# Nanobody mutations at a helical face of Csm2

A glutamate on a helix of Csm2, a type III-A CRISPR-associated protein from Clostridium, meets the starting nanobody's CDR3 loop through both a salt bridge and hydrogen bonds to the loop's backbone. More glutamates lie along the same helix, with aliphatic and aromatic side chains around them.

Target sequence: MKKFCKSDNDSKFKEYEEYFKKNILTLNKVDYDEFIEKGKAYSDLLKNNGLTTSMIRKIYNEILKANEAIDLKRLRPMLAYAYGRNRVKGLQSLFYTLDDVLKRLNPKTDSSEIENVKEFLEVIIAYMKFYGDRY

Starting nanobody: QVQLVESGGGLVQPGGRLRLSCAASGFDIFFSKVQWYRQSPGTERELVAAIRGIFGITDYGDSVKGRFTISRDNAKTTVYLEMNSLKPEDTATYYCSARRFGRTYWGRGTQVTVSS

Structure prediction before any mutation:
């Protein structure tokens, strides 16, 4: 049943996208265990929908170069280009989450928001590649 | 309860070696950015070295490149700073810092003195 399967996946993507959109920029106010569990679940969903470690590492490497919020905001066109050429559902979801977060970065804030974006991506990458088992 | 405990400081002659340890408890350092800072009296804290993320990406201050090496042992939850070719200007209190999900934690520091 195509409609049934699509509805289930779309709901899960929206749940995680909304969670991370709301919580990445204020990470110090978020419950750590909940963030990690959501990150693990989102990573599994992304991986199962075609996101590869290679795709996310390219994004992560560009974000690592950022020292100011404007550096990250300038990445938005490059991320859109990568998304437009690669219509993998997992990549689309990650792009929607990141683009919204980068759009809302305060250009005058300290480096905390930039570090939060990096930490989010590190959690996703970790559960895609190095951490997959239960504790 | 996050705690960072530095050790391995001491008195050493110019050209000598020391290895500092930063033992972490209450969290997994695998996801954290762990940094060594140093501070001499009357100065601001200076970043010495950093190791971050699942890939262990390292970075160094210009004054210590080639002489200092940061590394970590995830099984022991410990980060190391190997300090070679020590100079009198390396004399400082060395602090370990970890950033984890929007929060920054500091150790109490360990003294390194490079002197004849």
């Amino acid at each position: 049943m195509k409609k049934f399967c699509k509805s289930d996946n779309d709901s899960k993507f929206k749940e995680y996208e909304e969670y991370f959109k709301k919580n990445i920029l204020t990470l110090n106010k978020v419950d750590y265990d909940e963030f990690i569990e959501k990150g693990k679940a989102y990573s599994d969903l992304l991986k199962n929908n075609g996101l590869t470690t290679s795709m996310i590492r390219k994004i992560y490497n560009e974000i690592l170069k950022a020292n100011e919020a404007i550096d990250l905001k300038r990445l938005r066109p490059m991320l859109a280009y990568a998304y437009g050429r690669n219509r993998v559902k997992g990549l689309q979801s990650l792009f929607y989450t990141l683009d919204d977060v980068l759009k809302r970065l305060n250009p005058k804030t300290d480096s905390s928001e930039i570090e939060n974006v990096k930490e989010f991506l590190e959690v996703i990458i970790a559960y895609m590649k190095f951490y997959g088992d239960r504790y | 309860q996050v705690q960072l405990v530095e050790s391995g400081g001491g008195l050493v002659q110019p050209g000598g070696r020391l290895r500092l340890s930063c033992a972490a408890s209450g969290f997994d350092i695998f996801f954290s950015k762990v940094q060594w800072y140093r501070q001499s009296p009357g100065t601001e804290r200076e970043l010495v070295a950093a190791i971050r993320g699942i890939f262990g990406i390292t970075d160094y201050g210009d004054s210590v490149k080639g002489r200092f090496t940061i590394s970590r042992d995830n099984a022991k939850t410990t980060v190391y700073l190997e300090m070679n070719s020590l100079k009198p200007e390396d004399t400082a209190t060395y602090y370990c810092s970890a950033r984890r999900f929007g929060r920054t934690y500091w150790g109490r520091g360990t003294q390194v003195t490079v002197s004849s």

All structures here are modelled, and every statement about binding is a prediction drawn from those models, not a measurement. Residues are numbered sequentially along each chain, without an antibody numbering scheme.

At the start, that glutamate, target E119, pairs with binder R99 and hydrogen-bonds to the backbone of binder F101 and G102. Binder K33 and R52 form salt bridges with target E115, and R52 also reaches target E122. Hydrophobic residues of CDR1 and CDR2 cover the target stretch from V123 to F130. Mutations are always in the binder, and each mutant is compared with the baseline, meaning the best design so far.

## F31Y

F31Y in CDR1 is predicted to be harmless but no improvement, so F31 stays. The phenylalanine lies against target V123, A126 and Y127. Tyrosine keeps V123 and A126, exchanges Y127 for E122 and adds a hydrogen bond to target Y32. There appears to be room for a hydroxyl, though the new bond brings no net benefit.

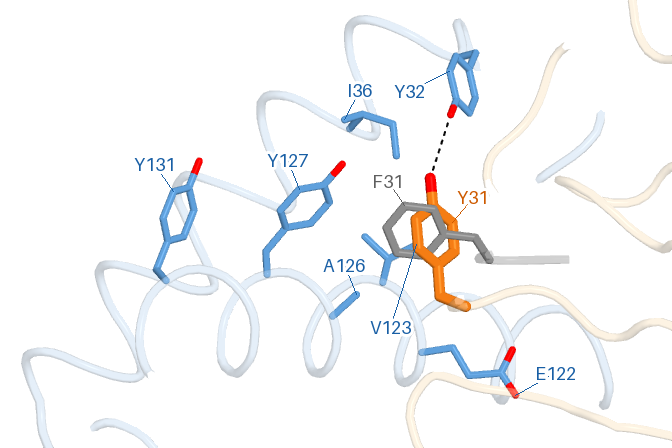
F31Y near target Y32, V123, A126 and Y127, with the old side chain in gray, the new one in orange and target residues in blue. Throughout, dashed lines are the polar contacts of just the one model drawn; a bond that most other predictions lack is treated as absent in the text.

## R99K

With R99K in CDR3, the nanobody is predicted to bind far more weakly, and the mutation is dropped. Besides pairing with target E119, arginine hydrogen-bonds to target N116 and the S112 backbone and rests against E115. The lysine mutant cannot be placed reliably on the target. Positive charge alone is evidently insufficient, perhaps because lysine's small amino group cannot span the same partners.

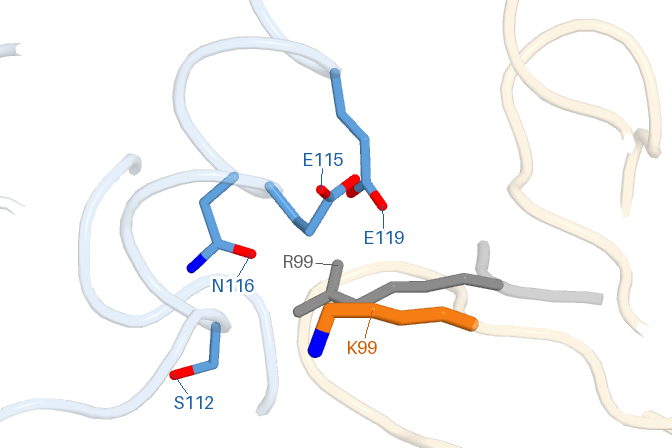
R99K beside target S112, E115, N116 and E119.

## F101D

F101D is a predicted loss and is not kept. The CDR3 phenylalanine sits in a hydrophobic patch of target Y32, F35, I36 and V123, with its backbone bonded to target E119. Modelling finds no convincing arrangement for the aspartate mutant. A carboxylate would plausibly be unwelcome between nonpolar residues and a glutamate, but this mutant cannot separate gaining a charge from losing the ring.

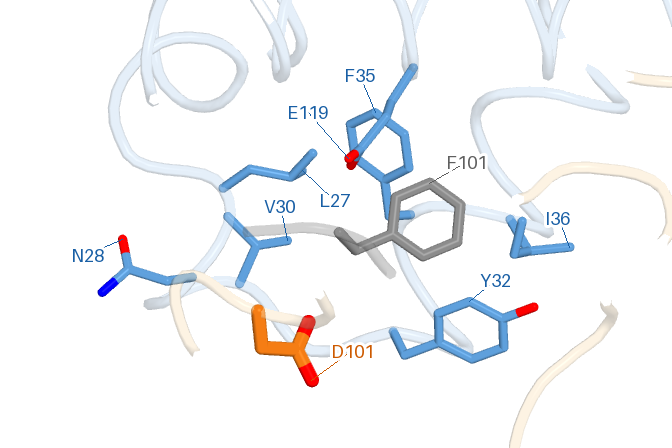
F101D laid onto the baseline's pose, among target Y32, F35, I36 and E119.

## F30Y

Predicted binding is about the same with F30Y, and the baseline stands. Phenylalanine at this CDR1 position touches target F130, whereas tyrosine finds no lasting partner. That the contact can go at no clear cost suggests it contributes little.

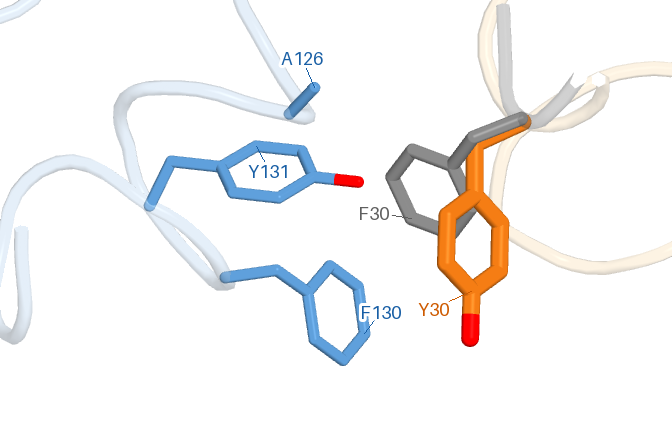
F30Y near target A126, F130 and Y131.

## G102D

G102D is predicted to be very harmful, so the glycine remains. Its backbone hydrogen-bonds to target E119, while the mutant has no dependable bound structure. Aspartate would bring negative charge close to that glutamate, and any side chain might restrict the CDR3 conformation that glycine allows. Either effect could account for the result.

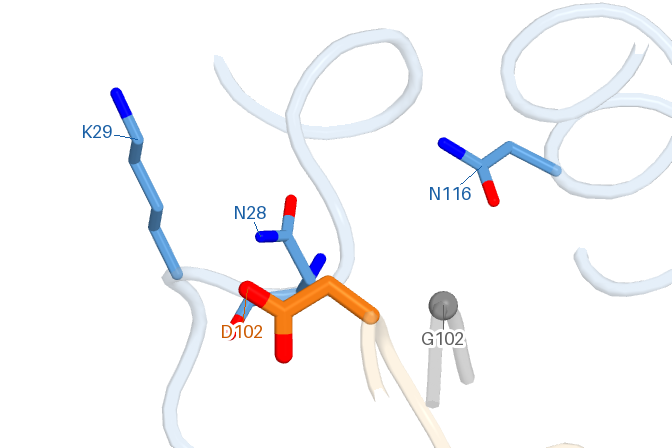
G102D superimposed on the baseline's pose, near target N28, K29 and N116.

## R103K

R103K makes little predicted difference and is not adopted. This CDR3 arginine lies against target N28 and hydrogen-bonds to its backbone. Lysine keeps the packing without the hydrogen bond, which implies that the bond is a minor part of the interface.

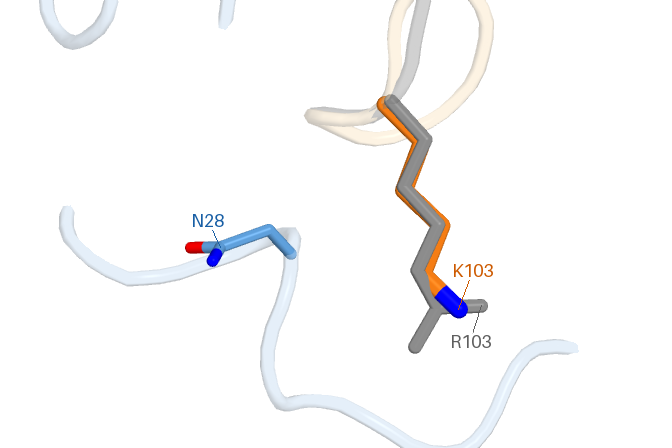
R103K next to target N28.

## F31I+R100Y

The double mutant F31I+R100Y is predicted to bind more tightly and becomes the baseline. Isoleucine retains target V123 but gives up the ring's contacts with A126 and Y127. At binder position 100, arginine only rests against target Y32, whereas tyrosine both packs against it and hydrogen-bonds to it. Elsewhere, binder I54 loses touch with target I125 and A126.

The pairing of tyrosines is an attractive explanation, since it combines aromatic packing with a polar bond. The mutations arrive together, however, so neither can take the credit alone.

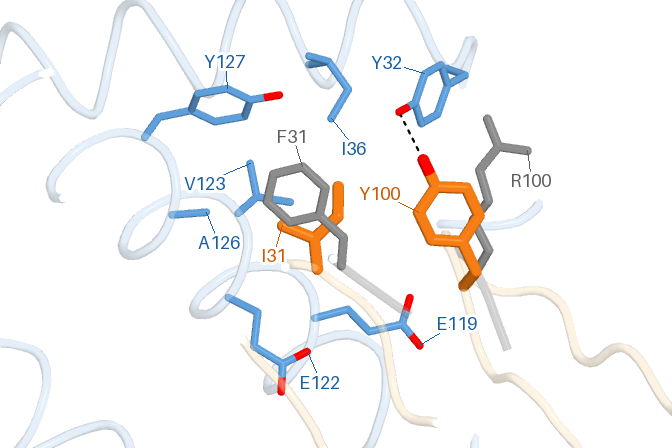
F31I+R100Y with target Y32, V123, A126 and Y127 among the surrounding residues.

## I31V+Y100N

A predicted loss follows from I31V+Y100N, so I31 and Y100 carry forward. Valine still contacts target V123, as isoleucine does. Asparagine only grazes target Y32 and E119, losing the tyrosine's packing and hydrogen bond with Y32. The contacts point toward position 100, where the shorter side chain seems to fall short, although the smaller valine may share the cost.

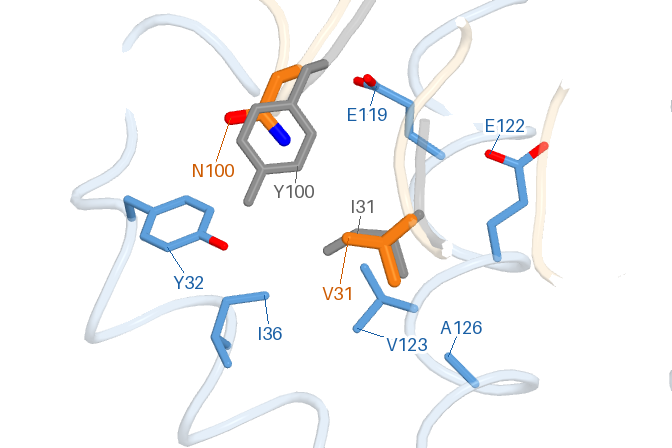
I31V+Y100N facing target Y32, E119 and V123.

## G53F+R99Y

Together, G53F+R99Y are predicted to be neutral, and neither is kept. The CDR2 glycine lies at the edge of contact with target Y60 and E122, and phenylalanine there makes no consistent contact. Tyrosine at 99 loses the salt bridge to target E119 but preserves the packing on E115 and the hydrogen bonds to N116 and the S112 backbone. Meanwhile binder I54 gains target Y60, E122 and I125, and binder F55 loses target K129.

Set beside R99K, this suggests that reaching the hydrogen-bond partners matters more at 99 than charge does. The changes in CDR2 could also be offsetting a cost.

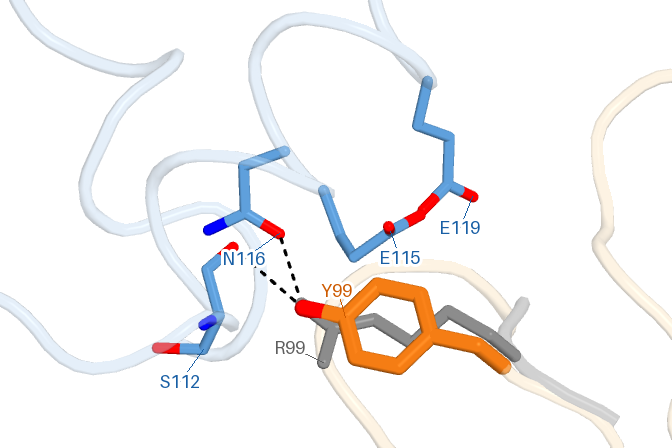
R99Y beside target S112, E115, N116 and E119.

## I57V

I57V in CDR2 is a predicted gain and joins the baseline. Isoleucine and valine both sit against target L64, so the hydrophobic contact survives the removal of a methyl group. The contacts do not explain why the smaller residue does better.

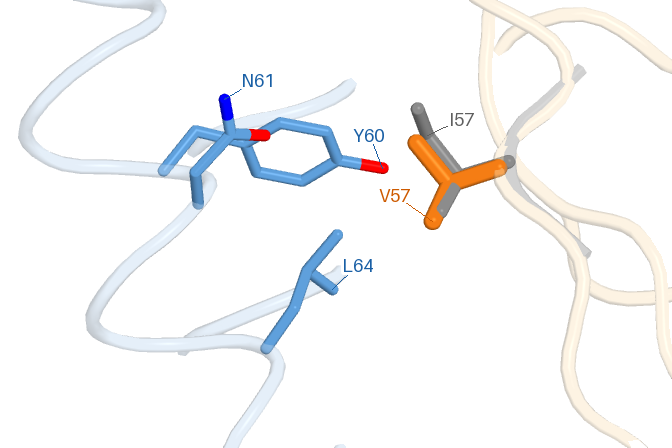
I57V near target Y60, N61 and L64.

## V34M+R99W

The V34M+R99W mutant is predicted to bind more weakly and is set aside. Neither residue at CDR1 position 34 makes sustained contact with the target. Tryptophan at 99 leans on target S112 and E115, but lacks arginine's hydrogen bonds to S112 and N116 and its salt bridge with E119. Binder F55 also loses target K129. Bulk seems a poor substitute for polar bonds at 99, though an indirect effect of the methionine cannot be excluded.

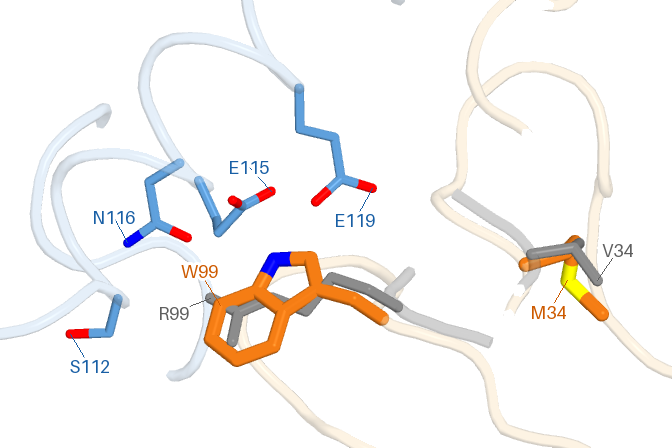
V34M+R99W, shown with target S112, E115, N116 and E119.

## F55D

F55D brings a large predicted loss, and F55 is retained. In the baseline, this CDR2 ring nestles among target T53, R57, Y60, I125 and K129. With aspartate, the model settles on no trustworthy complex. Although the nearby arginine and lysine might seem to invite an acid, they also have long hydrocarbon stems, and this pocket probably rewards broad packing that aspartate cannot supply.

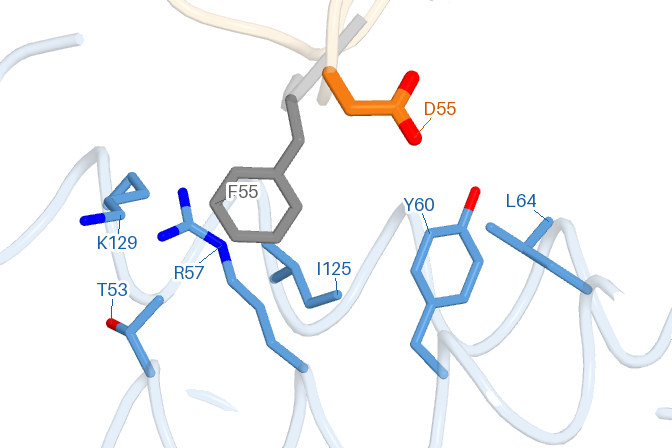
F55D among target T53, R57, Y60, I125 and K129.

## I31N

Much weaker binding is predicted for I31N, which is discarded. Isoleucine presses against target E122 and V123, while asparagine only brushes E122 and A126. An added hydrogen bond from binder R99 to target S112 does not compensate. Phenylalanine, tyrosine, isoleucine and valine at 31 all reach target V123, so the likely problem is the loss of nonpolar cover over that residue.

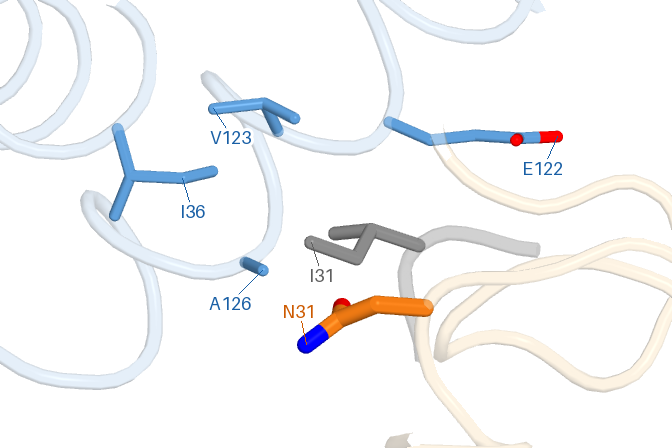
I31N opposite target I36, E122, V123 and A126.

## R52N

R52N in CDR2 is predicted to be strongly harmful, leaving the baseline unchanged. Arginine forms salt bridges with target E115 and E122 and lies along L64 and K118, despite the like charge of K118. The short, neutral asparagine holds none of these contacts.

The nanobody also shifts on the target. Binder I31, I54 and F55 lose target V123, K129 and I125 respectively. Binder I29 picks up target Y127, binder S32 hydrogen-bonds to target E122, and binder D28 ends up near another acid, target D33. Such widespread changes suggest that R52 helps set the position of the whole interface.

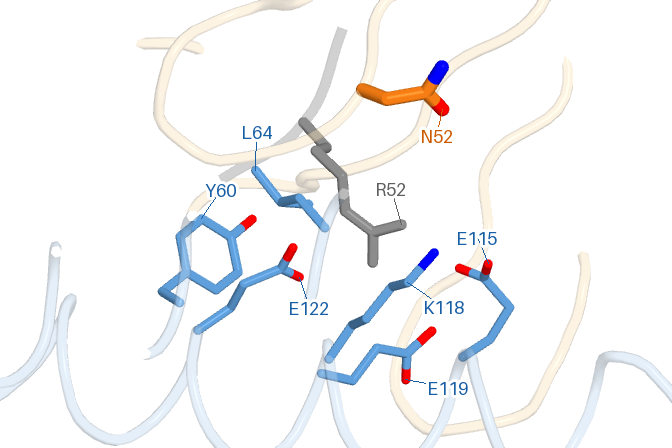
R52N with target L64, E115, K118 and E122.

## F101G

With F101G, the nanobody is predicted to bind more tightly, and this mutant becomes the baseline. The ring's packing against target L27, Y32 and F35 disappears, while the backbone hydrogen bond to target E119 remains. Binder R99 also loses its salt bridge to E119, and binder Y100 its hydrogen bond to target Y32.

Contacts are only lost, so they do not account for the gain; glycine may let CDR3 adopt a less strained shape. Since the ring is dispensable here, the earlier F101D result more likely reflects the introduction of aspartate than the removal of phenylalanine, although the baselines differ.

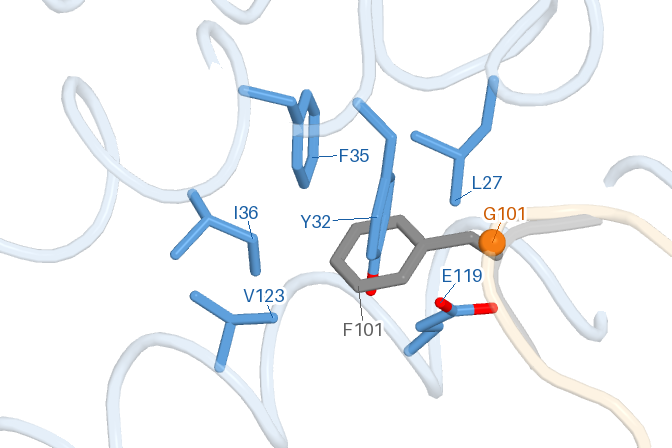
F101G beside target L27, Y32, F35 and E119.

## F55Y

F55Y is predicted to be harmless, with no advantage that would displace F55. Both rings contact target R57, Y60, I125 and K129. In contrast with F55D, the aromatic surface is preserved, which supports the view that this pocket depends on ring packing.

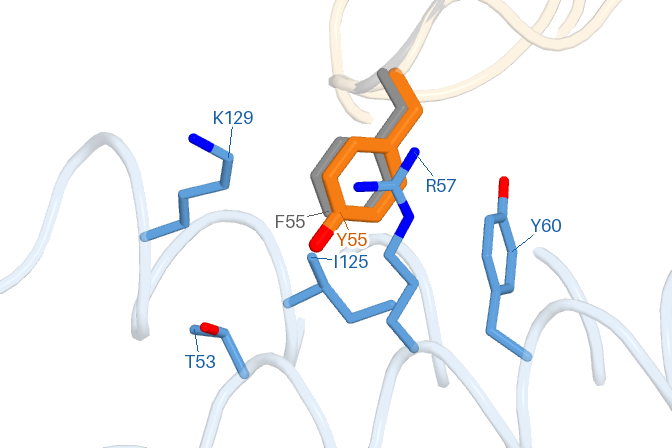
F55Y among target R57, Y60, I125 and K129.

## R52L+Y100F

For R52L+Y100F the prediction is a large loss, and both mutations are dropped. In the baseline, binder R52 bridges target E115 and E122, and binder Y100 rests on target Y32. The mutant's placement is too uncertain for its contacts to be read. Leucine cannot form salt bridges, whereas phenylalanine keeps an aromatic ring, so R52L is the likelier cause. That agrees with R52N, though Y100F is not tested alone.

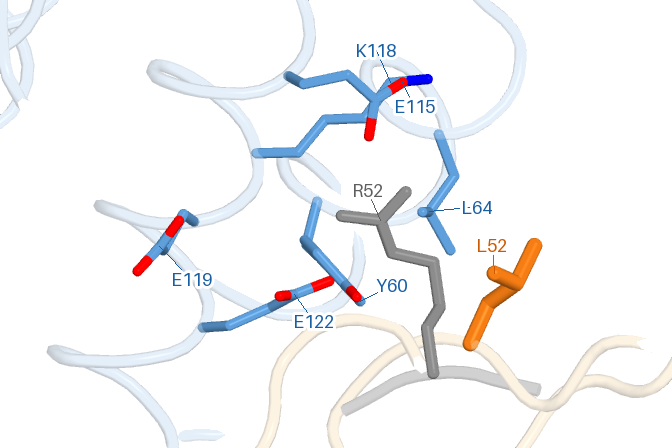
R52L near target L64, E115, K118 and E122.

## G102D alongside G101

G102D, now next to a glycine at 101, is again predicted to weaken binding greatly and is not kept. The baseline's G102 backbone still bonds to target E119, and the mutant once more yields no reliable complex. Removing the neighbouring ring does not rescue aspartate, which suggests a problem of charge or shape at position 102 itself.

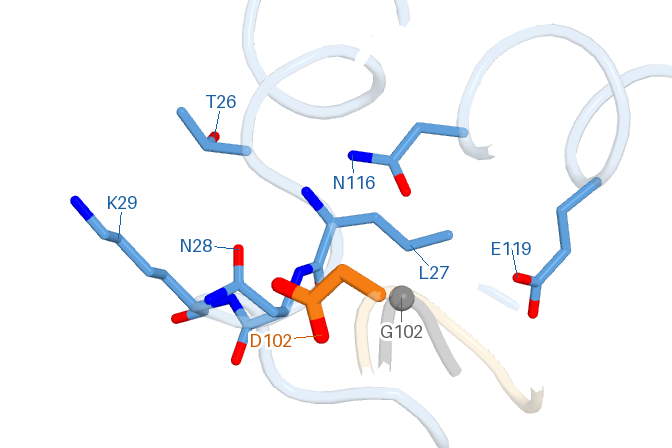
G102D laid onto the baseline's pose, near target L27, N28, N116 and E119.

## F31I+I57V+R100Y+F101G

The best design overall carries F31I+I57V+R100Y+F101G. It is predicted to bind far more tightly than the starting nanobody, and its interface is modelled with confidence.

Final nanobody: QVQLVESGGGLVQPGGRLRLSCAASGFDIFISKVQWYRQSPGTERELVAAIRGIFGVTDYGDSVKGRFTISRDNAKTTVYLEMNSLKPEDTATYYCSARYGGRTYWGRGTQVTVSS

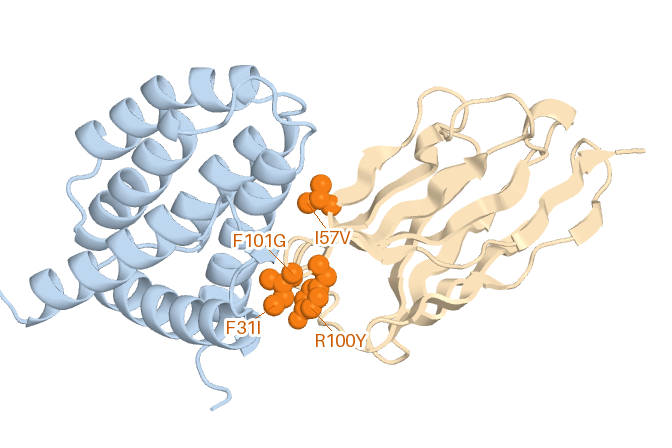
The whole final complex, with the target in pale blue, the binder in pale orange and the side chains that differ from the start as orange spheres.

## What Csm2 wants from a binder

The predictions favor a binder that complements the target's acidic helix. Arginine at binder position 52 spans target E115 and E122, and both mutants lacking it fare much worse. Binder K33 also pairs with E115, though it is never varied. Position 99 appears to need a long side chain that hydrogen-bonds to target S112 and N116: arginine does so, as does tyrosine in a double mutant. Target E119 is held by the binder's backbone at 101 and 102, where glycine is the best residue tried.

Around this polar core, the models favor hydrophobic packing: an aromatic ring at binder 55 against target R57, Y60, I125 and K129, a nonpolar surface such as isoleucine at 31 over target V123, and valine at 57 on target L64. Tyrosine at 100 appears to suit target Y32, though it is only tested alongside other mutations. Binder positions 30 and 103 tolerate conservative changes.

The predictions argue against aspartate at 55, 101 or 102, asparagine at 31 or 52, and lysine, and probably tryptophan, at 99. They also caution against equating more contact with better binding, since smaller residues at 57 and 101 each give a predicted gain.